The target was a bacterial DUF4920 domain-containing protein.

Target sequence: MKRFVLFLLLSVVFIFNSHSQEGVKYGKKLVLKEKTQISELFKNPKKYVGKTVQVEGLIVKVCEKRGCWIDIVSDKEFEKIRLKVDDGVIVFPMEEKGKKIIAEGVFEALVYTKEDLIEQGEHMAKEYGTKFDPKTITKGKTEYRLKGLGAVVN

Starting minibinder sequence: SIVDELEKEAEELIKEAERQMRERAKNPLDPEEMDEEEKADIVTLRSRNLLKEIRNAIQQGGNEAQIILALLQIIFTIIVIIQVLQELQ

Here is the predicted structure of the unmutated complex.
Amino acid sequence: MKRFVLFLLLSVVFIFNSHSQEGVKYGKKLVLKEKTQISELFKNPKKYVGKTVQVEGLIVKVCEKRGCWIDIVSDKEFEKIRLKVDDGVIVFPMEEKGKKIIAEGVFEALVYTKEDLIEQGEHMAKEYGTKFDPKTITKGKTEYRLKGLGAVVN
Amino acid sequence: SIVDELEKEAEELIKEAERQMRERAKNPLDPEEMDEEEKADIVTLRSRNLLKEIRNAIQQGGNEAQIILALLQIIFTIIVIIQVLQELQ
């Protein structure tokens, strides 16, 4: 993957200043004046947990079922954050994949204990017949995502 | 013109990478190979967006040398992406 980073850095150096088009609006009107880099959210998560932030990035994945979440790639080449909305509040169509987004949402920390992860793995094994070894779960984890409030997609 | 030819080549290469992405999505991969495929997909998406911006610059009469360099960068980048995708099982 180091080759990919090198090639993209060269392309970024020659980026043109193009005109912008009006974006498609989702959810609430954007109200924050400043954007926070997604890399900053991951670098200093305690500073932002529970706070509304505005981020900018590229939509790289859209939920196929209901469009209730998207993955946004950060200012770093492959670092991404999931933006999730409550069912039925915002629906992102599949056509938004590949487009630029400015989104506002609450930065959330989802804390899973070791026991939470074991229970989740045992449920998946029972429900879908997948192999699960509880010994692979040695500690809890924290996942970060945005609870989406509004977005503009270009 | 040379810009037209390069723009067409960039589009065709991006289309081919996108086609290989759709075809590979049908086959199960090891977790490490899935990570590589995801990175290739992200690079391909960024390249498509850069091509859109280059097209706008062409329409606005942008600097031809910068346009040519950016098109060549897309072409070489996507050739590498296609090679990576072909090496994944």
């Amino acid at each position: 993957m180091k080759r990919f980073v090198l090639f993209l850095l060269l392309s970024v150096v020659f980026i043109f200043n193009s005109h912008s088009q009006e974006g498609v609006k989702y959810g609430k009107k954007l109200v924050l004046k400043e954007k926070t880099q997604i890399s900053e959210l991951f670098k200093n998560p305690k500073k932002y947990v529970g706070k509304t932030v505005q981020v900018e990035g590229l939509i790289v994945k859209v939920c196929e079922k209901r469009g209730c979440w998207i993955d946004i790639v950060s200012d770093k080449e492959f670092e991404k954050i999931r933006l999730k909305v409550d069912d039925g509040v915002i629906v992102f169509p599949m056509e938004e994949k590949g487009k630029k987004i400015i989104a506002e949402g609450v930065f959330e920390a989802l804390v899973y204990t070791k026991e939470d992860l074991i229970e989740q793995g045992e449920h998946m094994a029972k429900e879908y017949g997948t192999k699960f070894d509880p010994k692979t779960i040695t500690k809890g984890k924290t996942e970060y995502r945005l609870k989406g409030l509004g977005a503009v997609v270009n | 013109s040379i810009v037209d030819e390069l723009e067409k080549e960039a589009e065709e290469l991006i289309k081919e990478a996108e086609r290989q992405m759709r075809e590979r999505a049908k086959n199960p991969l090891d977790p490490e190979e899935m990570d590589e495929e995801e990175k290739a997909d992200i690079v391909t998406l960024r390249s498509r967006n850069l091509l859109k911006e280059i097209r706008n610059a062409i329409q606005q009469g942008g600097n031809e040398a910068q346009i040519i360099l950016a098109l060549l960068q897309i072409i070489f980048t996507i050739i590498v992406i296609i090679q990576v995708l072909q090496e994944l099982q």

All structures and binding effects described here were predicted by computation, and none was measured in a laboratory.

## Step 1: D41K

D41K reversed the charge of a binder helix 2 aspartate that formed a salt bridge with target K97. Our calculations indicated that the edit strongly disfavored complex formation. No reliable pose emerged, probably because two lysines now repelled each other. The starting design remained the baseline.

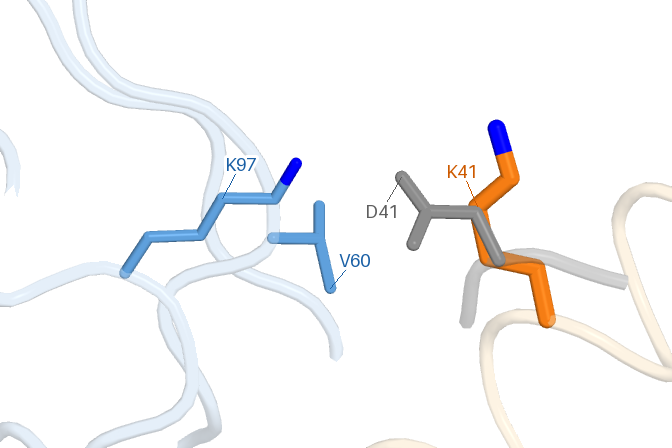
D41K with target V60 and K97, showing the old side chain in gray, the new one in orange and target residues in blue. Only one of the repeated predictions is pictured each time, with dashes for its possible hydrogen bonds; the discussion ignores those that don't recur across predictions.

## Step 2: A70L

A70L enlarged a helix 3 alanine that had no steady target contact. The variant was expected to bind about as avidly as the baseline and was not kept. The leucine found no lasting partner either, and contacts gained elsewhere, with target R3 and F7, brought no evident benefit.

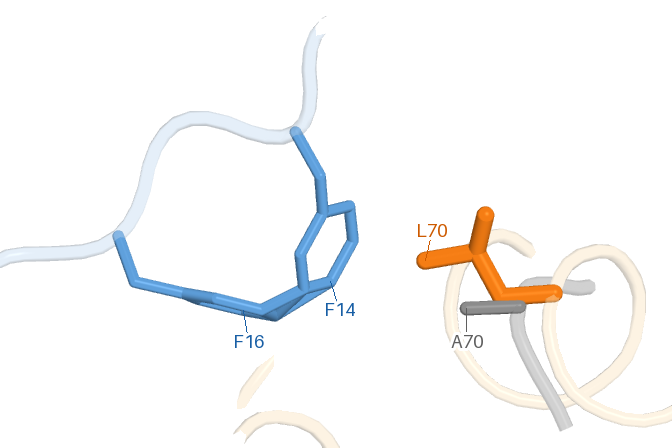
A70L with target F14 and F16.

## Step 3: E38L

E38L replaced a helix 2 glutamate that lay against target K80 and formed a salt bridge with it. The predicted binding call was a loss. Leucine made no steady contact, suggesting that the charge pair had been useful.

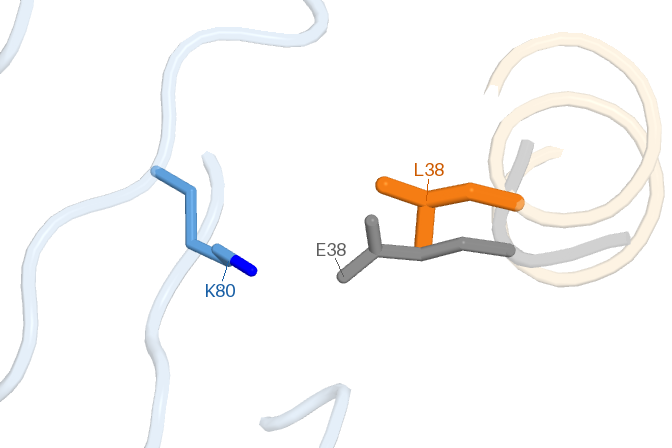
E38L with target K80.

## Step 4: I67Y

I67Y put an aromatic ring on helix 3, where the isoleucine had no persistent target contact. Here is what the edit did in the model: it sharply lowered affinity. The variant could not be placed with confidence, so contacts offered no explanation.

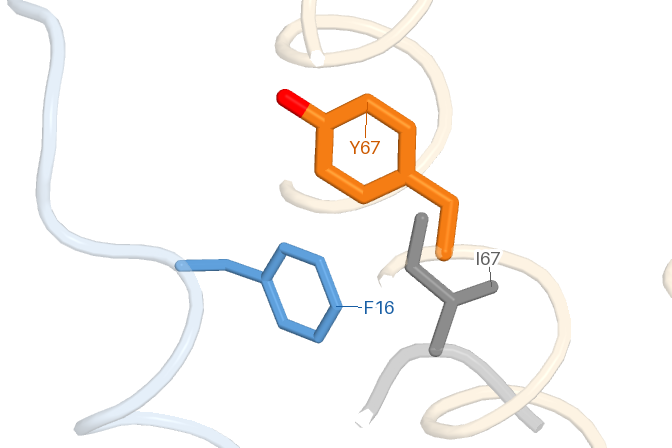
I67Y with target F16.

## Step 5: K39I

K39I changed a helix 2 lysine that rested against target F78. With this edit, the binder was predicted to hold the target far less firmly. No dependable pose was found. Lysine's long, flexible chain may have lain along the ring in a way that branched isoleucine could not.

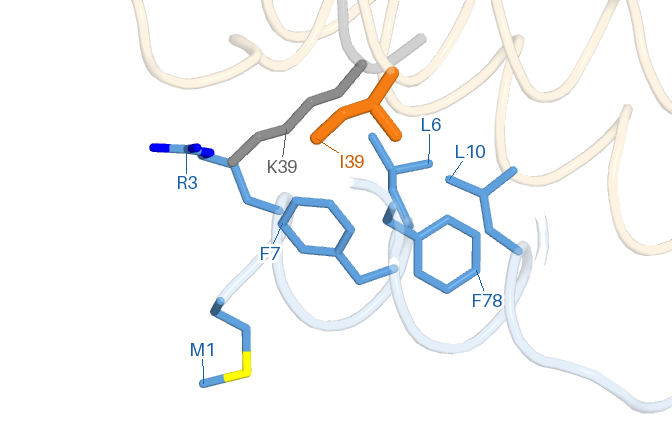
K39I with target residues including F7 and F78.

## Step 6: E38Y

E38Y exchanged the glutamate paired with target K80 for tyrosine. Our calculations indicated that this disfavored complex formation. Tyrosine touched target F78 and K80 and hydrogen-bonded to the F78 backbone, while the pose shifted and binder Q73 left target L10. The new contacts apparently could not make up for the salt bridge.

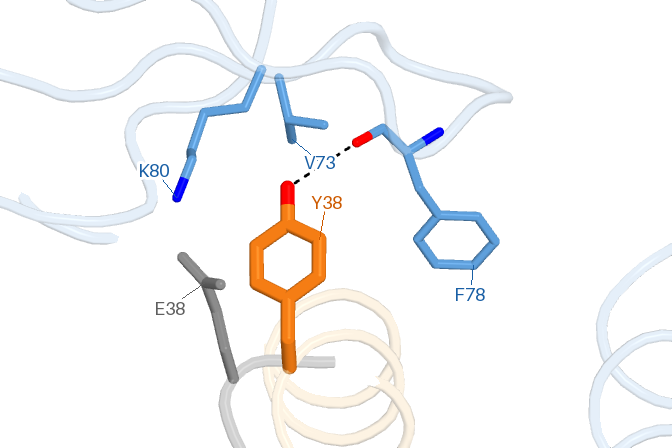
E38Y with target V73, F78 and K80.

## Step 7: I81V

I81V trimmed a helix 3 isoleucine that touched target F4. The variant was expected to bind more avidly and became the baseline. Valine had no steady target contact, but binder R46 now packed against target E77, and binder L50 against target F14. The smaller side chain may have let helix 2 settle more closely.

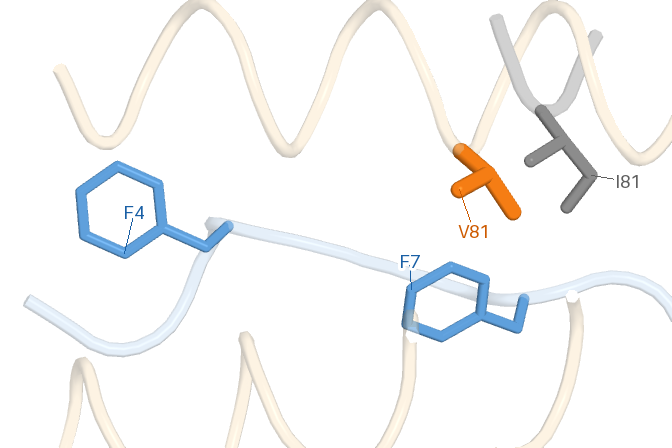
I81V with target F4 and F7.

## Step 8: I67M

I67M replaced an isoleucine that, in the new baseline, leaned on target F16. The computed binding call was a loss. Methionine did not hold that contact, the pose moved, and binder L50 parted from target F14. A flexible chain may have supported this region less well than a compact, branched one.

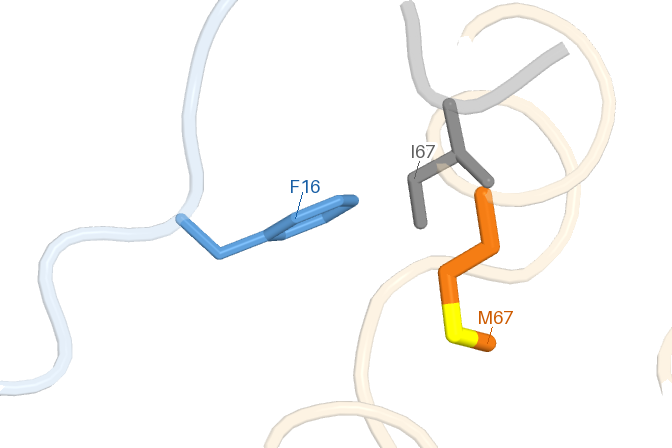
I67M with target F16.

## Step 9: N49F

N49F removed a helix 2 asparagine that hydrogen-bonded to the backbone of target G98. The edit lowered predicted affinity. Phenylalanine lay against target L58 and K100, but the hydrogen bond disappeared, as did the salt bridge from binder E53 to target K100. Nonpolar packing seemed a poor exchange for these polar links.

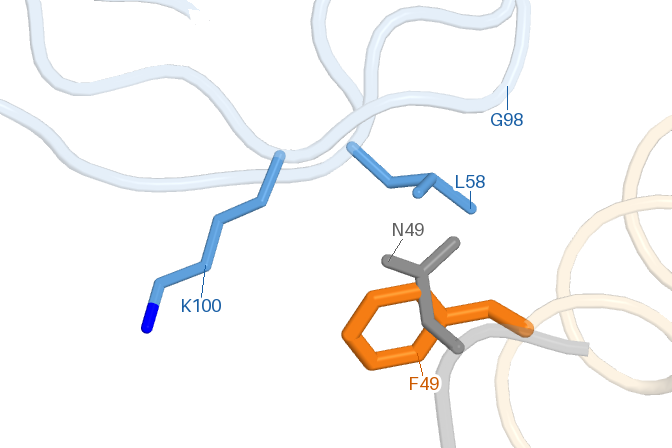
N49F with target L58, G98 and K100.

## Step 10: R46Y

R46Y replaced a helix 2 arginine that touched target L58, V73 and E77 and hydrogen-bonded to the backbone of S74, K76 and E77. With tyrosine, the modelled binder held the target much less firmly. The ring met target L58 and D75 but made none of those bonds, which probably depended on arginine's reach and its several hydrogen-bond donors.

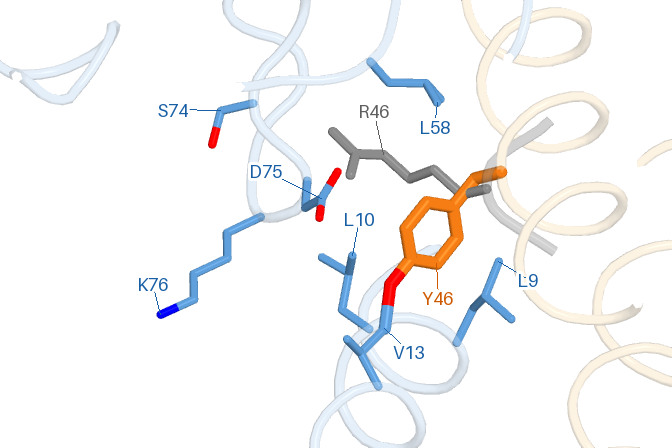
R46Y with target residues including L58, S74, D75 and K76.

## Step 11: I67W

I67W substituted tryptophan for the isoleucine touching target F16. Our calculations indicated that the edit disfavored complex formation. Tryptophan found no steady partner, and binder L50 switched from target F14 to V13. Taken with tyrosine and methionine, this suggested that the position suited isoleucine's shape, beyond its being hydrophobic.

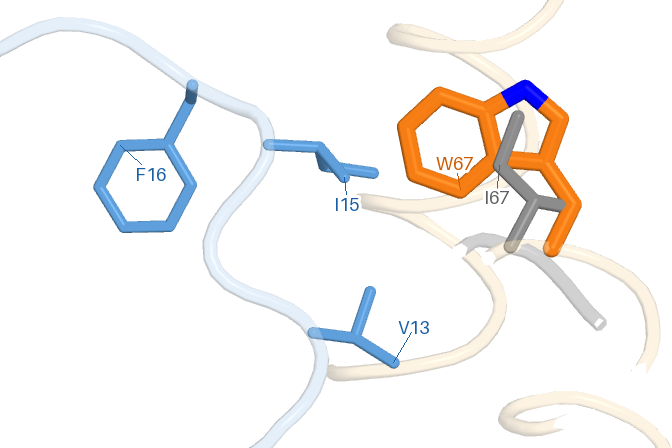
I67W with target V13, I15 and F16.

## Step 12: E37L

E37L replaced a helix 2 glutamate with no stable target contact. The variant was expected to bind more avidly than the baseline, so the edit was carried forward alongside I81V. Leucine did not engage the target either, and binder L50 lost target F14, leaving the result unexplained by contacts. Removing a charge from an acidic stretch may have steadied the helix.

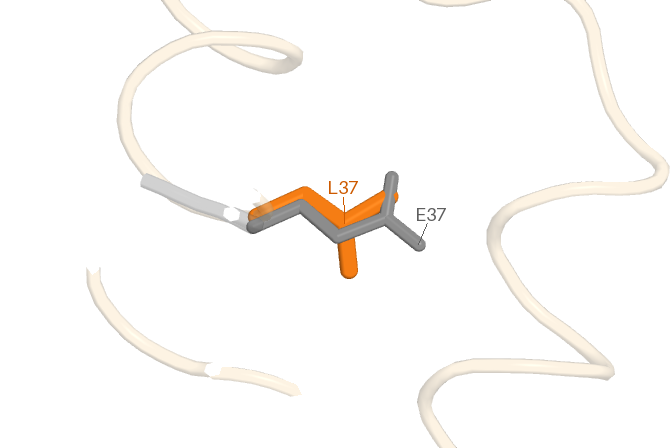
E37L, with no target residue near enough to be drawn.

## Step 13: A57W

A57W enlarged a helix 2 alanine that sat against target F16. The predicted binding call was a loss. Tryptophan reached target I15 as well as F16, so the added contact did not account for the result. Its bulk may have fitted awkwardly where a methyl group had sufficed.

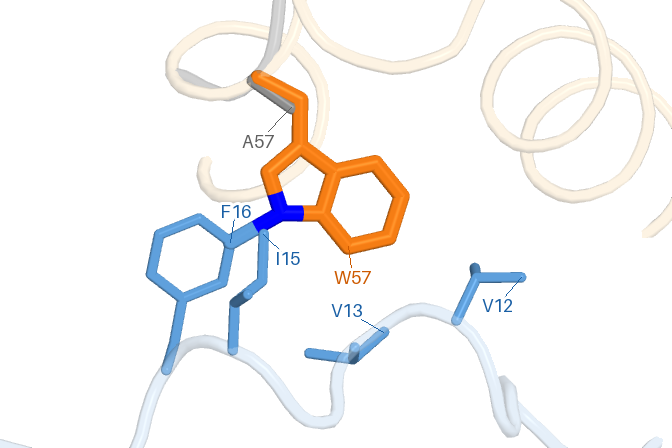
A57W with target V12, V13, I15 and F16, with the old binder laid onto the new pose.

## Step 14: E53D

E53D shortened the helix 2 glutamate that formed a salt bridge with target K100. Here is what the edit did: it raised predicted affinity, and it joined the baseline. Aspartate kept the same bridge, so the contacts alone gave no reason. Its shorter chain may have given up less freedom of movement on pairing.

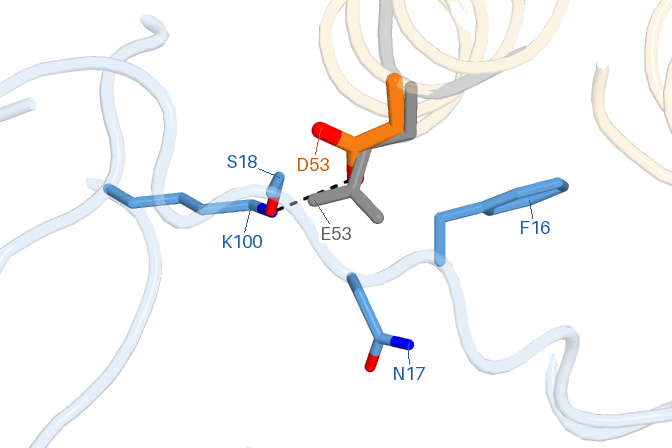
E53D with target F16, N17, S18 and K100.

## Step 15: L45W

L45W replaced a helix 2 leucine nestled against target V60 and K97. With this edit, the binder was predicted to hold the target far less firmly. No trustworthy pose resulted, plausibly because the large ring could not fit the space that leucine had filled.

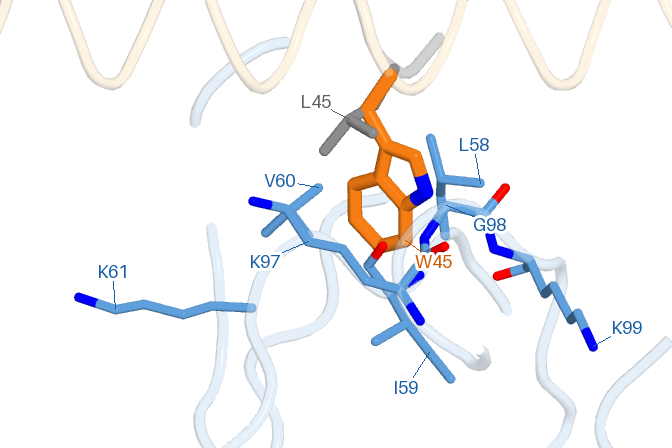
L45W laid onto the earlier design's pose, with target residues including V60, K97 and G98.

## Step 16: I42V

I42V shortened a helix 2 isoleucine that contacted target V60, V73 and F78. Our calculations indicated that this disfavored complex formation. Valine kept V73 and F78 but lost V60, and binder R46 no longer packed against target L58, V73 or E77. Isoleucine's extra carbon probably both filled this hydrophobic patch and helped seat the arginine.

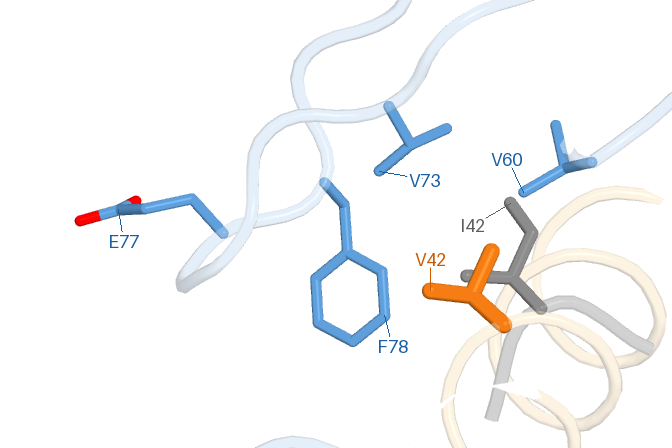
I42V with target V60, V73, E77 and F78.

## Step 17: V43T

V43T put a hydroxyl in place of a methyl on a helix 2 valine that touched target F78. The variant was expected to bind less avidly than the baseline. Threonine only grazed target F7 and F78. Since the two side chains are similar in shape, added polarity beside these rings was the likely cause.

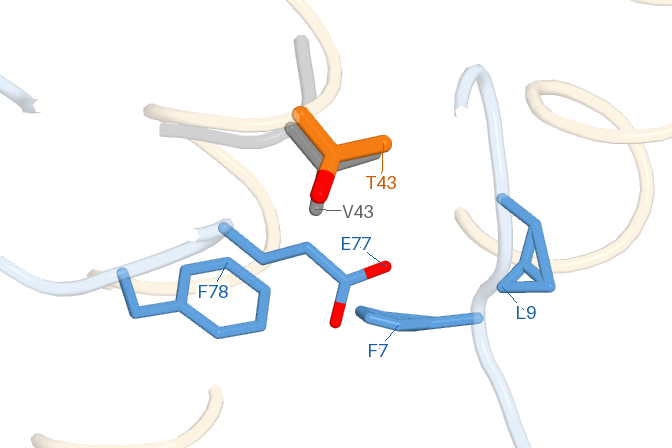
V43T with target F7, L9, E77 and F78.

## Step 18: E38R

E38R reversed the charge of the glutamate bridged to target K80. The computed binding call was a large loss, and the variant had no convincing pose. Uncharged leucine and tyrosine had cost less here, a pattern consistent with arginine adding repulsion to the loss of attraction.

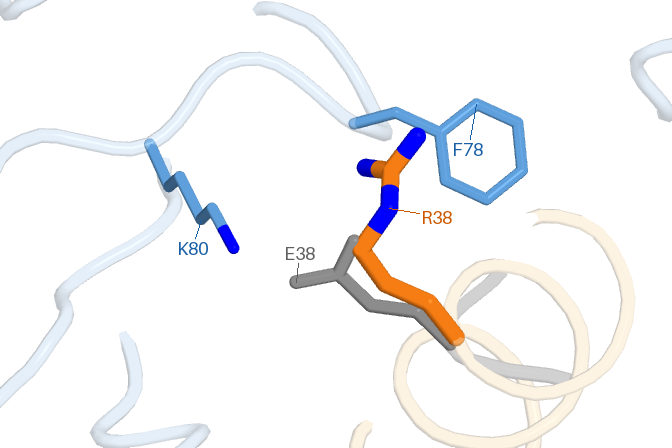
E38R laid onto the earlier design's pose, with target F78 and K80.

## The resulting design and the target's preferences

The best design carried E37L, E53D and I81V, and its predicted binding was far better than that of the start.

Final sequence: SIVDELEKEAEELIKEAERQMRERAKNPLDPEEMDELEKADIVTLRSRNLLKDIRNAIQQGGNEAQIILALLQIIFTIIVVIQVLQELQ

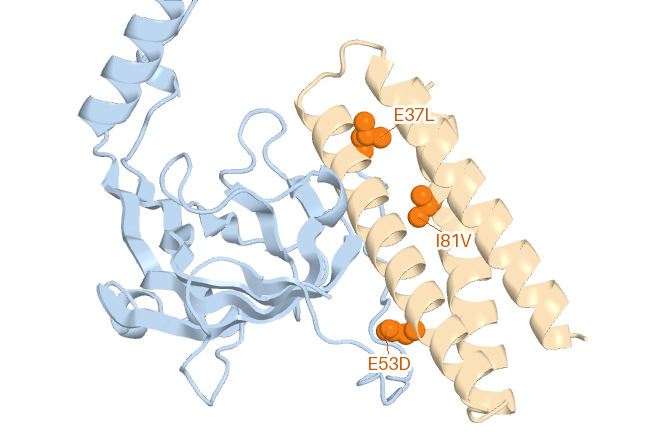
The whole final complex, with the target in pale blue, the binder in pale orange and side chains that differ from the start as orange spheres.

The predictions favored an interface carried mainly by binder helix 2. At its center, they favored closely fitting aliphatic side chains: I42 against target V60, V73 and F78, V43 against target F78, and L45 against target V60 and K97. The long chain of binder K39 also lay on target F78.

Around that center, they favored acids at binder positions 38, 41 and 53, facing target K80, K97 and K100 respectively, with aspartate preferred at 53. Binder R46 and N49 supplied hydrogen bonds to the target backbone, the former at S74 and E77 and the latter at G98. Elsewhere on the binder, the models preferred alanine at 57, isoleucine at 67, valine at 81 and leucine at 37, although the last three had no steady target contact in the final complex.

The predictions argued against removing or reversing the charges facing target lysines, shrinking the hydrophobic center or making it polar, and placing bulky aromatic rings at binder positions 38, 45, 46, 49, 57 or 67, even where a ring made new contacts.